The target is a DUF3572 family protein.

Target sequence: MIDSTGHRISAEQAEEIATQALVQMTSDPEQVGRFLATSGIGPEAIRTAAAEPGFLAGVLEFYMSDEALLLAFCENAGIRPTMIAAARHVLAKDLPNDA

Starting minibinder sequence: VEEERRRIRREFLPEYLYNLEEFLLFFAEVAEEAAEAGPEEAEELLGAAFRRFRFYPRRLRRLVARYRRRLARIDRRQ

The two are predicted to dock like this:
């Protein structure tokens, strides 16, 4: 059961939230640069990194490490911050493939 | 409905990331030059590059707009 934050959120919903977060981050050159630097991803490797199962969870983790960035995204997207944590949990849980 | 949303996302992400990667590879070249210049000049060089290459940012924005419109269409049909 995936209900770690008091809301049920599907893998599809988590992926959609993370996709929206990715799109917003990549529209800002400073944020893209920070994400790549902290993740250790070179610009030439972003497609390869995106194929890894943990990529979208990593995008949300980037947001969760910067409260101002997180809150701005949540306000802009109309998403509660607890939903971001729930989405990250769902996406990260699938990495171990645990039920 | 969830299957169609997933298909739309699966079509969008590879195309978006392909175009983003090409854009970022250009900026990696600029960033190498900027590394010799210092932090303020580096930010200015990157900002100028973004402004000069409106084609790539415009294409990325068009892909996002199409993605959002496709999802909104599904939501309206309910």
């Amino acid at each position: 059961m995936i209900d770690s934050t008091g809301h049920r959120i599907s893998a599809e919903q988590a992926e959609e939230i993370a996709t929206q977060a990715l799109v917003q981050m990549t529209s800002d050159p400073e944020q893209v640069g920070r994400f790549l630097a902290t993740s250790g991803i070179g610009p030439e490797a972003i497609r390869t990194a995106a194929a890894e199962p943990g990529f979208l969870a990593g995008v949300l983790e980037f947001y969760m490490s910067d409260e101002a960035l997180l809150l701005a995204f949540c306000e802009n997207a109309g998403i509660r911050p607890t939903m971001i944590a729930a989405a990250r949990h769902v996406l990260a849980k699938d990495l171990p493939n645990d039920a | 409905v969830e299957e169609e949303r997933r298909r739309i996302r699966r079509e969008f992400l590879p195309e978006y990331l392909y175009n983003l990667e090409e854009f970022l590879l250009f900026f990696a070249e600029v960033a190498e030059e900027a590394a010799e210049a210092g932090p303020e000049e580096a930010e200015e060089l990157l900002g100028a590059a973004f402004r000069r290459f409106r084609f790539y940012p415009r294409r990325l924005r068009r892909l996002v707009a199409r993605y959002r419109r496709r999802l909104a269409r599904i939501d309206r049909r309910q």

All structures and binding outcomes described here were computed rather than measured.

The first mutant paired Y16L with Y67L. Once both were made, the binder was predicted to grip the target far more loosely than the starting design, which remained the running best. Y16, on the binder's first helix, had packed against target V23 and T26 and hydrogen-bonded to T26, while Y67, on the second helix, had rested on target T19. Leucine lacks both the ring and the hydroxyl, which may explain the loss, but the mutant could not be placed reliably on the target.

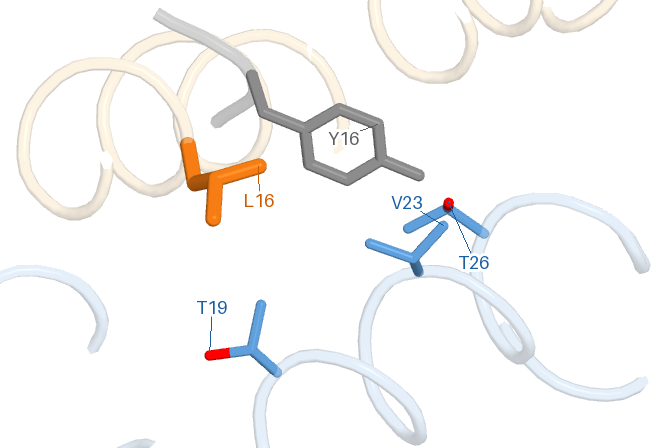
Y16L near target T19, V23 and T26, with the old side chain in gray, the new one in orange and target residues in blue. These views use one predicted model apiece and draw its polar contacts as dashes; the text follows the consensus of the predictions, so the two can differ.

With L25R and F50I in place, predicted binding was about the same as for the running best, and neither was kept. Arginine at binder position 25 lay against target E44 as leucine had, with no salt bridge despite the opposite charges. Position 50, on the binder's second helix, had no lasting contact with the target in either form.

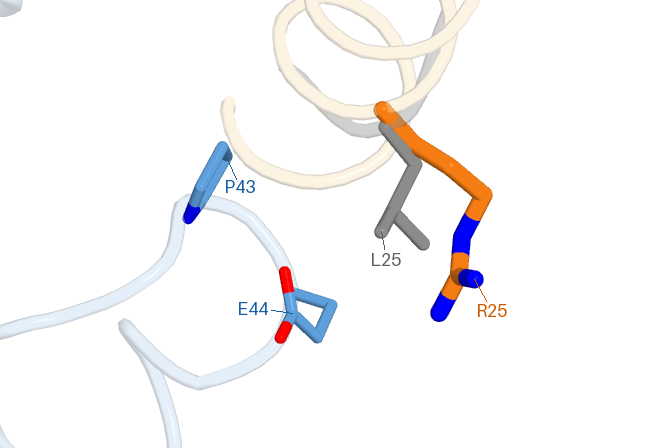
L25R beside target P43 and E44.

Swapping in R9W gave a far weaker predicted binder, and it was discarded. The binder's R9 had reached from the first helix to pack against target E15 and E16, forming salt bridges with both. No dependable bound arrangement emerged with tryptophan, suggesting that a bulky, neutral ring could not replace a flexible, positive side chain on this acidic patch.

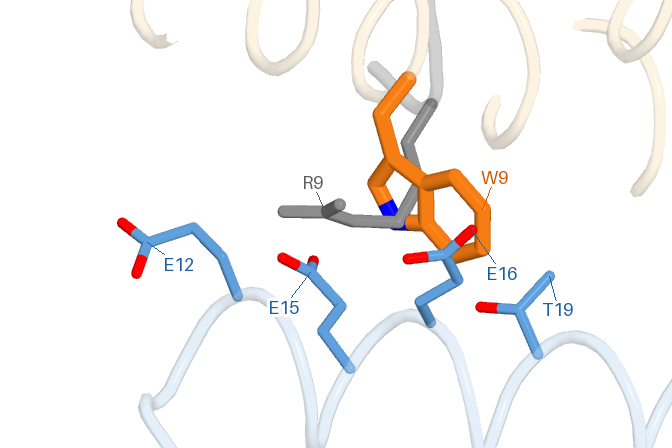
R9W with target E12, E15, E16 and T19.

Introduced into the running best, L20Q and E21W produced a large loss in predicted binding and were dropped. Binder L20 had leaned on target T26, while binder E21 had lain against target E44 and R47, forming a salt bridge with the arginine. The mutant's placement was uncertain, so the cause could have been new polarity at 20, new bulk and lost charge at 21, or both.

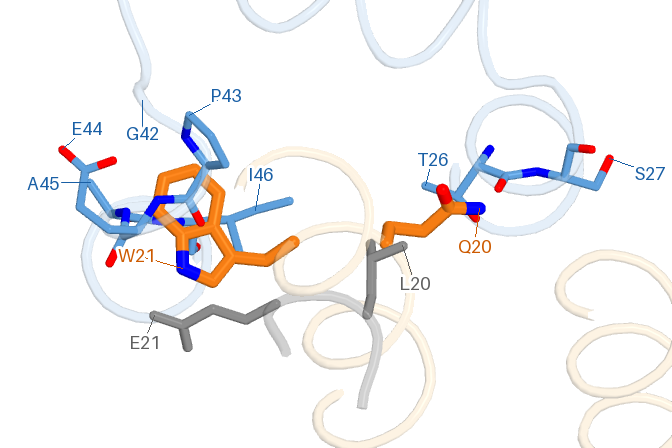
L20Q and E21W laid onto the earlier design's pose, near target T26, P43, E44 and I46.

Once F12Y and Y16E were made, the modelled grip was far looser than that of the running best, which stood unchanged. The binder's F12 had covered target T19 and V23, and its Y16 had continued that cover across V23 and T26. Adding a hydroxyl to one ring and replacing the other with an acid probably suited this uncharged surface poorly, though there was no trustworthy complex to confirm it.

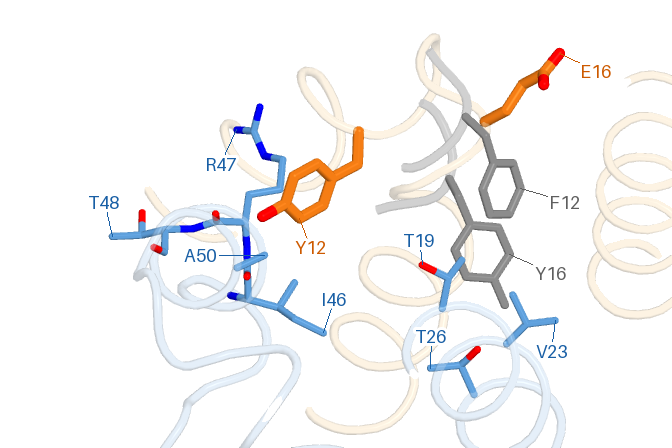
F12Y and Y16E overlaid on the earlier design's pose, near target T19, V23, T26 and R47.

With A28W in place, computed binding matched that of the running best, so alanine stayed. This residue on the binder's first helix had only grazed target P43, whereas tryptophan packed against it. Aromatic rings often sit well on proline, but here the added contact brought no evident benefit.

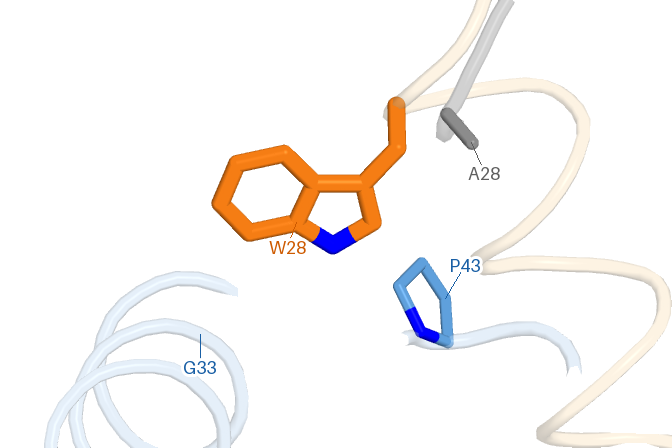
A28W near target G33 and P43.

Swapping in E21M left the binder weaker in the prediction, and the substitution was rejected. Methionine settled against target I46, giving up glutamate's packing on target E44 and R47 and its salt bridge to R47. A hydrophobic contact apparently did not make up for the loss of a polar group here.

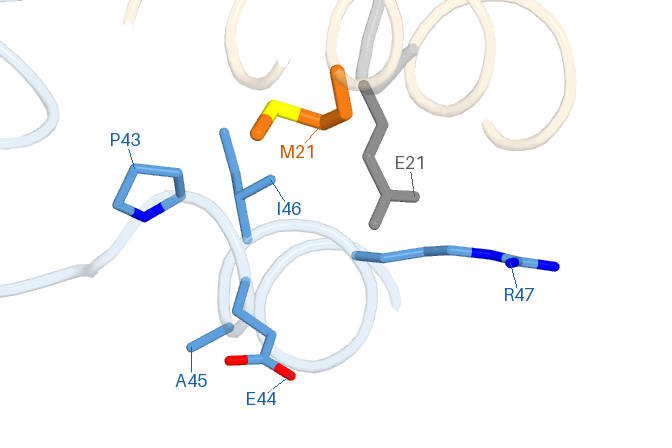
E21M alongside target P43 through R47.

Introduced together, R6A and E43S produced no net change in predicted binding and were not carried forward. Binder R6 had formed a salt bridge with target E12, which alanine hardly reached, and binder position 43 had no stable target contact before or after. The binder also lost R9's bridge to target E16 and Y16's packing on target V23, so the interface seemed able to spare some individual contacts.

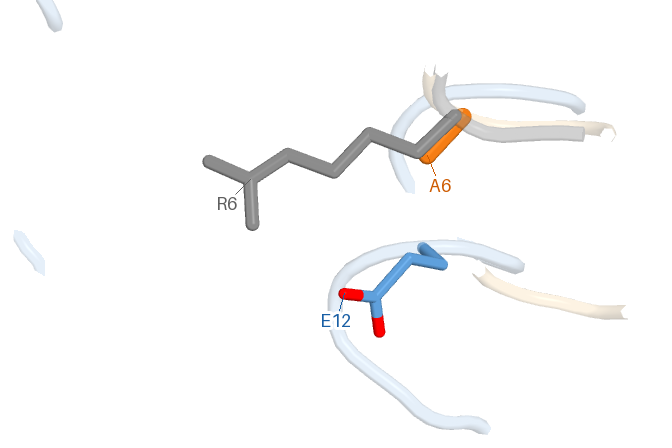
R6A opposite target E12.

Once L24I was made, the binder was expected to hold on about as tightly as the running best, and leucine was retained. Leucine had packed against target V32 and P43, while isoleucine favored P43 and I46, and binder Y16 slipped off target V23. This hydrophobic patch appeared to accept either shape.

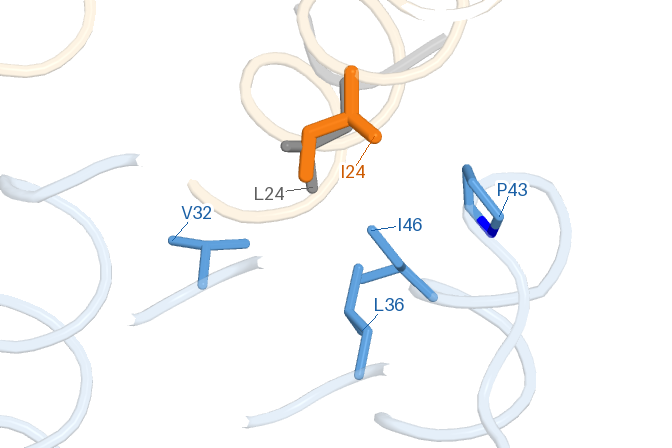
L24I among target V32, L36, P43 and I46.

With F12L and L25W in place, predicted binding was far weaker than for the running best, and both were set aside. Binder F12 had sat on target T19 and V23, and binder L25 on target E44, but the mutant found no convincing position. The smaller residue at 12 may have left a gap, or the larger one at 25 may have crowded the target.

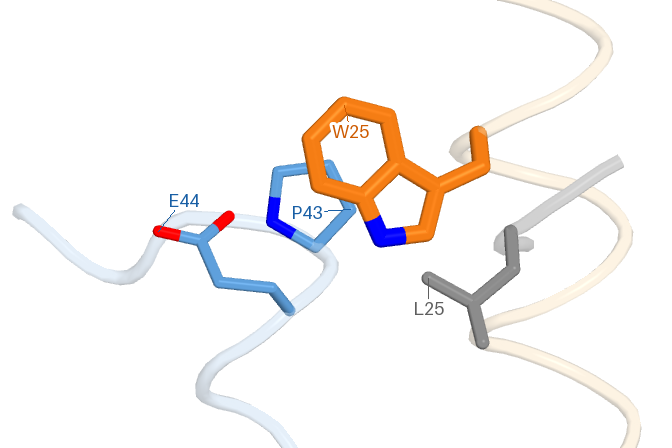
L25W next to target P43 and E44.

After R5K and F50L were swapped in, the mutant was predicted to bind much like the running best and did not replace it. Lysine preserved arginine's salt bridge to target E16 and added packing on target E12, suggesting that either positive residue could serve. Binder position 50 still made no steady contact. Elsewhere, binder L71 came to rest on target E16, while binder R9 lost its bridge to that residue.

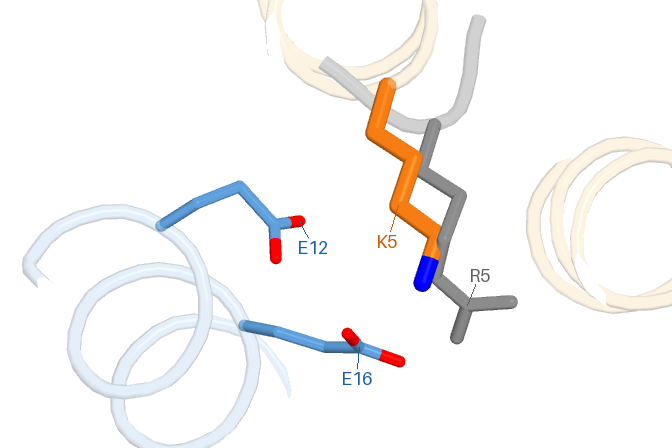
R5K with target E12 and E16.

Introduced into the running best, E21Q produced a gain in predicted binding and was carried forward. Glutamine kept glutamate's packing against target E44 and R47, but exchanged the R47 salt bridge for hydrogen bonds to the backbone of target P43 and E44. Its amide can donate hydrogen bonds, as a charged carboxylate cannot, and it avoids putting negative charge beside target E44. Since methionine had also removed the charge and fared worse, the backbone bonds were the likelier explanation.

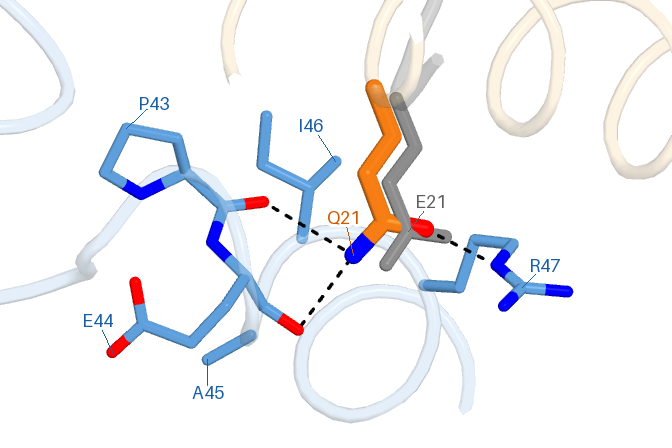
E21Q alongside target P43 through R47.

Once L17V was made, the modelled grip was about as tight as that of the new running best, and valine was not adopted. Binder L17 had only brushed target L22, I46, R47 and A50, whereas valine packed against I46, R47 and A50. Binder Q21 meanwhile traded its packing on target E44 for I46, so the contacts shifted with no apparent net benefit.

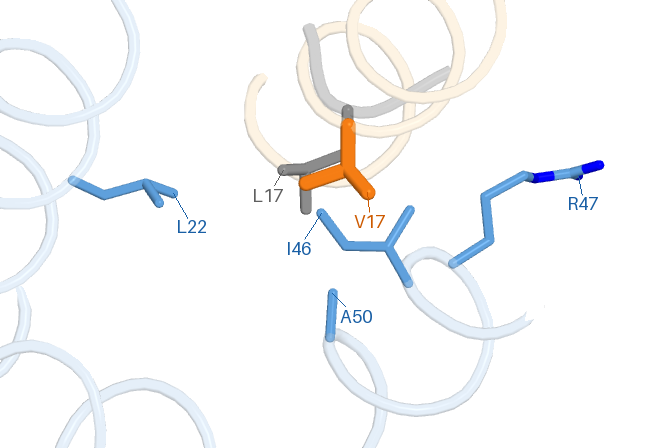
L17V among target L22, I46, R47 and A50.

With L13P and L25H in place, computed binding was far weaker than for the running best, and the pair was dropped. Binder L13 had rested on target T19, and binder L25 on target P43 and E44. The mutant gave no reliable complex. Proline lacks the backbone hydrogen that a helix uses for bonding and may have distorted the first helix, though histidine could also have contributed.

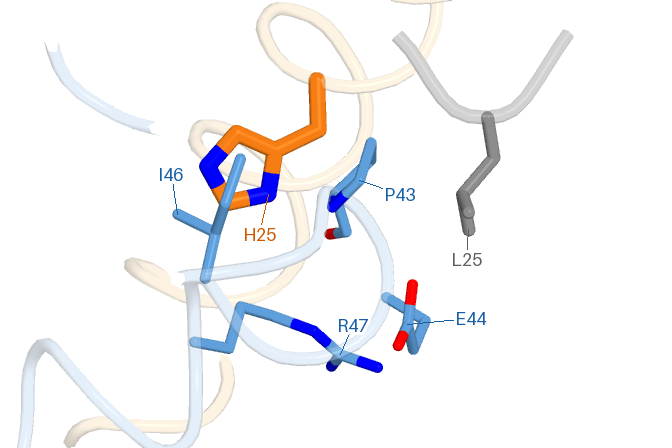
L25H laid onto the earlier design's pose, near target P43, E44, I46 and R47.

Swapping in L25V and P57R made a stronger predicted binder, and both joined E21Q in the running best. Valine kept leucine's packing on target P43 and E44, while binder position 57 had no persistent target contact as either residue. Binder R10 gained a salt bridge to target E15, and binder Q21 gained hydrogen bonds to the backbone of target I46 and R47 while losing that to P43. The smaller valine may have let Q21 settle differently, or removing proline may have steadied the second helix, but neither substitution was tested alone.

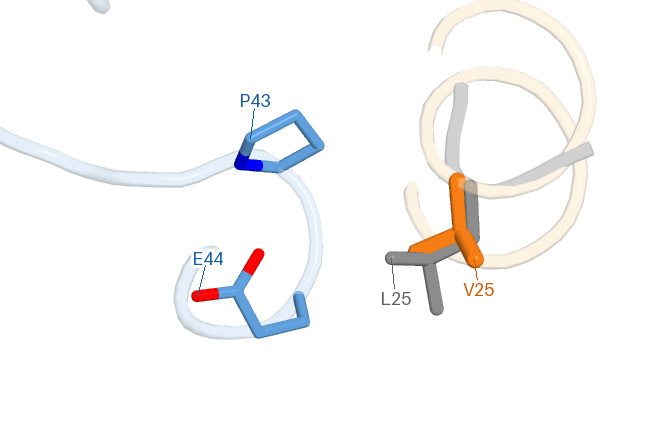
L25V beside target P43 and E44.

Introduced into this updated running best, L17V again produced no net change in predicted binding and was left out. As before, valine turned leucine's glancing contacts into packing on target I46, R47 and A50. The contacts did not explain why that brought no gain.

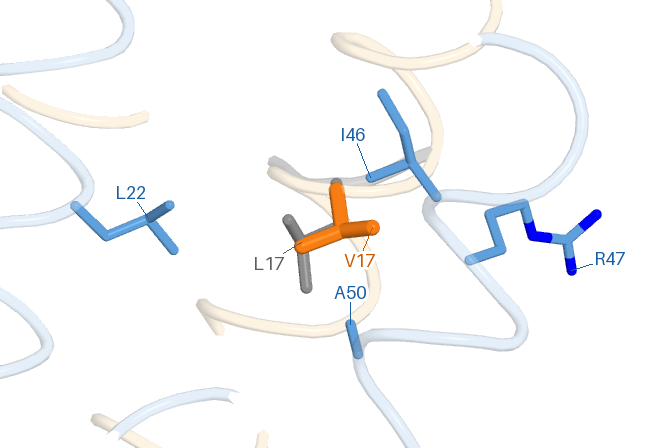
L17V with target L22, I46, R47 and A50.

Once Y16H and L17F were made, the binder was predicted to grip far more loosely than the running best, and neither was retained. Binder Y16 had packed against and hydrogen-bonded to target T26, while binder L17 had skimmed target L22, I46, R47 and A50. With no credible placement for the mutant, the cause was unclear: histidine may have fallen short of T26, or phenylalanine may have been too large.

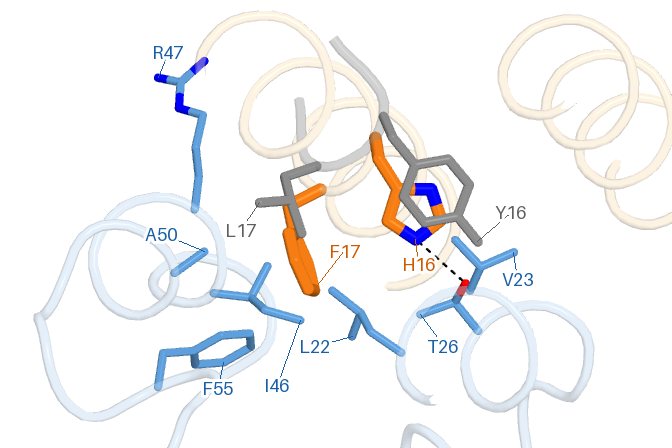
Y16H and L17F near target L22, V23, T26, I46, R47 and A50.

With E2A and R68F in place, predicted binding was stronger than for the running best, and both were kept. On the binder's second helix, R68 had scarcely reached target V23, whereas phenylalanine packed against target Q20. Binder E2 had lain against target E12, which alanine only grazed, and binder R10 lost its bridge to target E15. The gain could have come from the new aromatic packing, from relieving repulsion between glutamates, or from both.

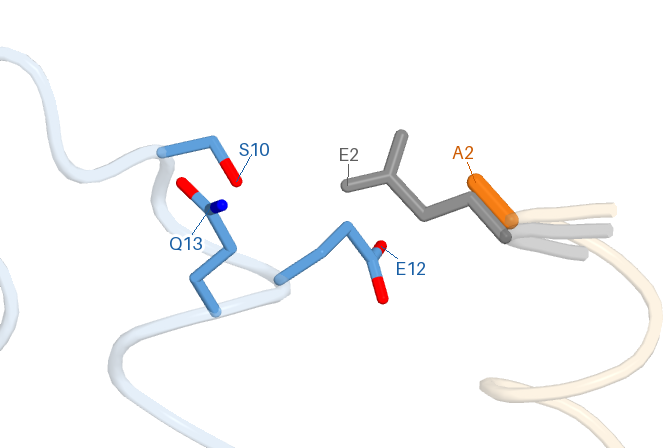
E2A near target S10, E12 and Q13.

That mutant was the best design overall. It carried E2A, E21Q, L25V, P57R and R68F, had a confidently modelled interface, and was predicted to bind far better than the starting design.

Final sequence: VAEERRRIRREFLPEYLYNLQEFLVFFAEVAEEAAEAGPEEAEELLGAAFRRFRFYRRRLRRLVARYFRRLARIDRRQ

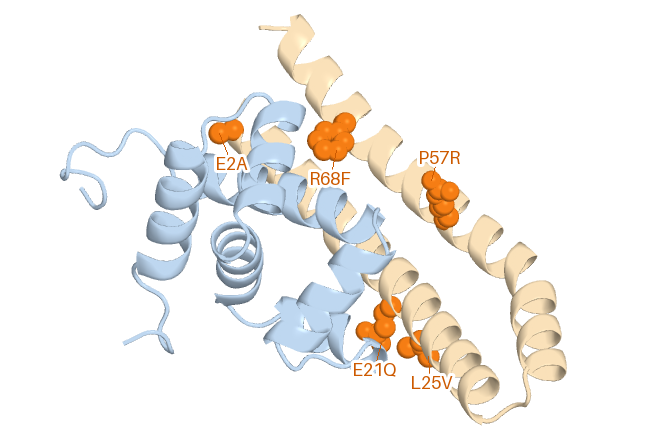
The whole final complex, with the target in pale blue, the binder in pale orange and side chains that differ from the start as orange spheres.

The predictions favored positive side chains at binder positions 5, 6 and 9, facing the target's acidic E12, E15 and E16. R9 had the clearest support, while lysine at 5 and even alanine at 6 were tolerated. Across target T19, V23 and T26, the best design kept an aromatic and hydrophobic face made of binder F12, L13, Y16, L20, V64 and Y67, with Y16 also supplying a hydrogen bond. Binder F68 extended that face to target Q20, although it arrived together with A2.

Along target P43 to R47, the predictions favored a neutral amide at binder position 21 that could bond to the backbone. Around it, binder Y18 lay on target R47, leucine or isoleucine suited position 24, and valine at 25 did well in combination with R57. Extra packing at binder positions 17 and 28 earned nothing. The clearest things to avoid were tryptophan at 9 and methionine at 21. On the less certain evidence of paired substitutions, the predictions also argued against replacing the binder's F12, Y16, L20 or Y67, putting large rings at 17, 21 or 25, and placing proline within the first helix.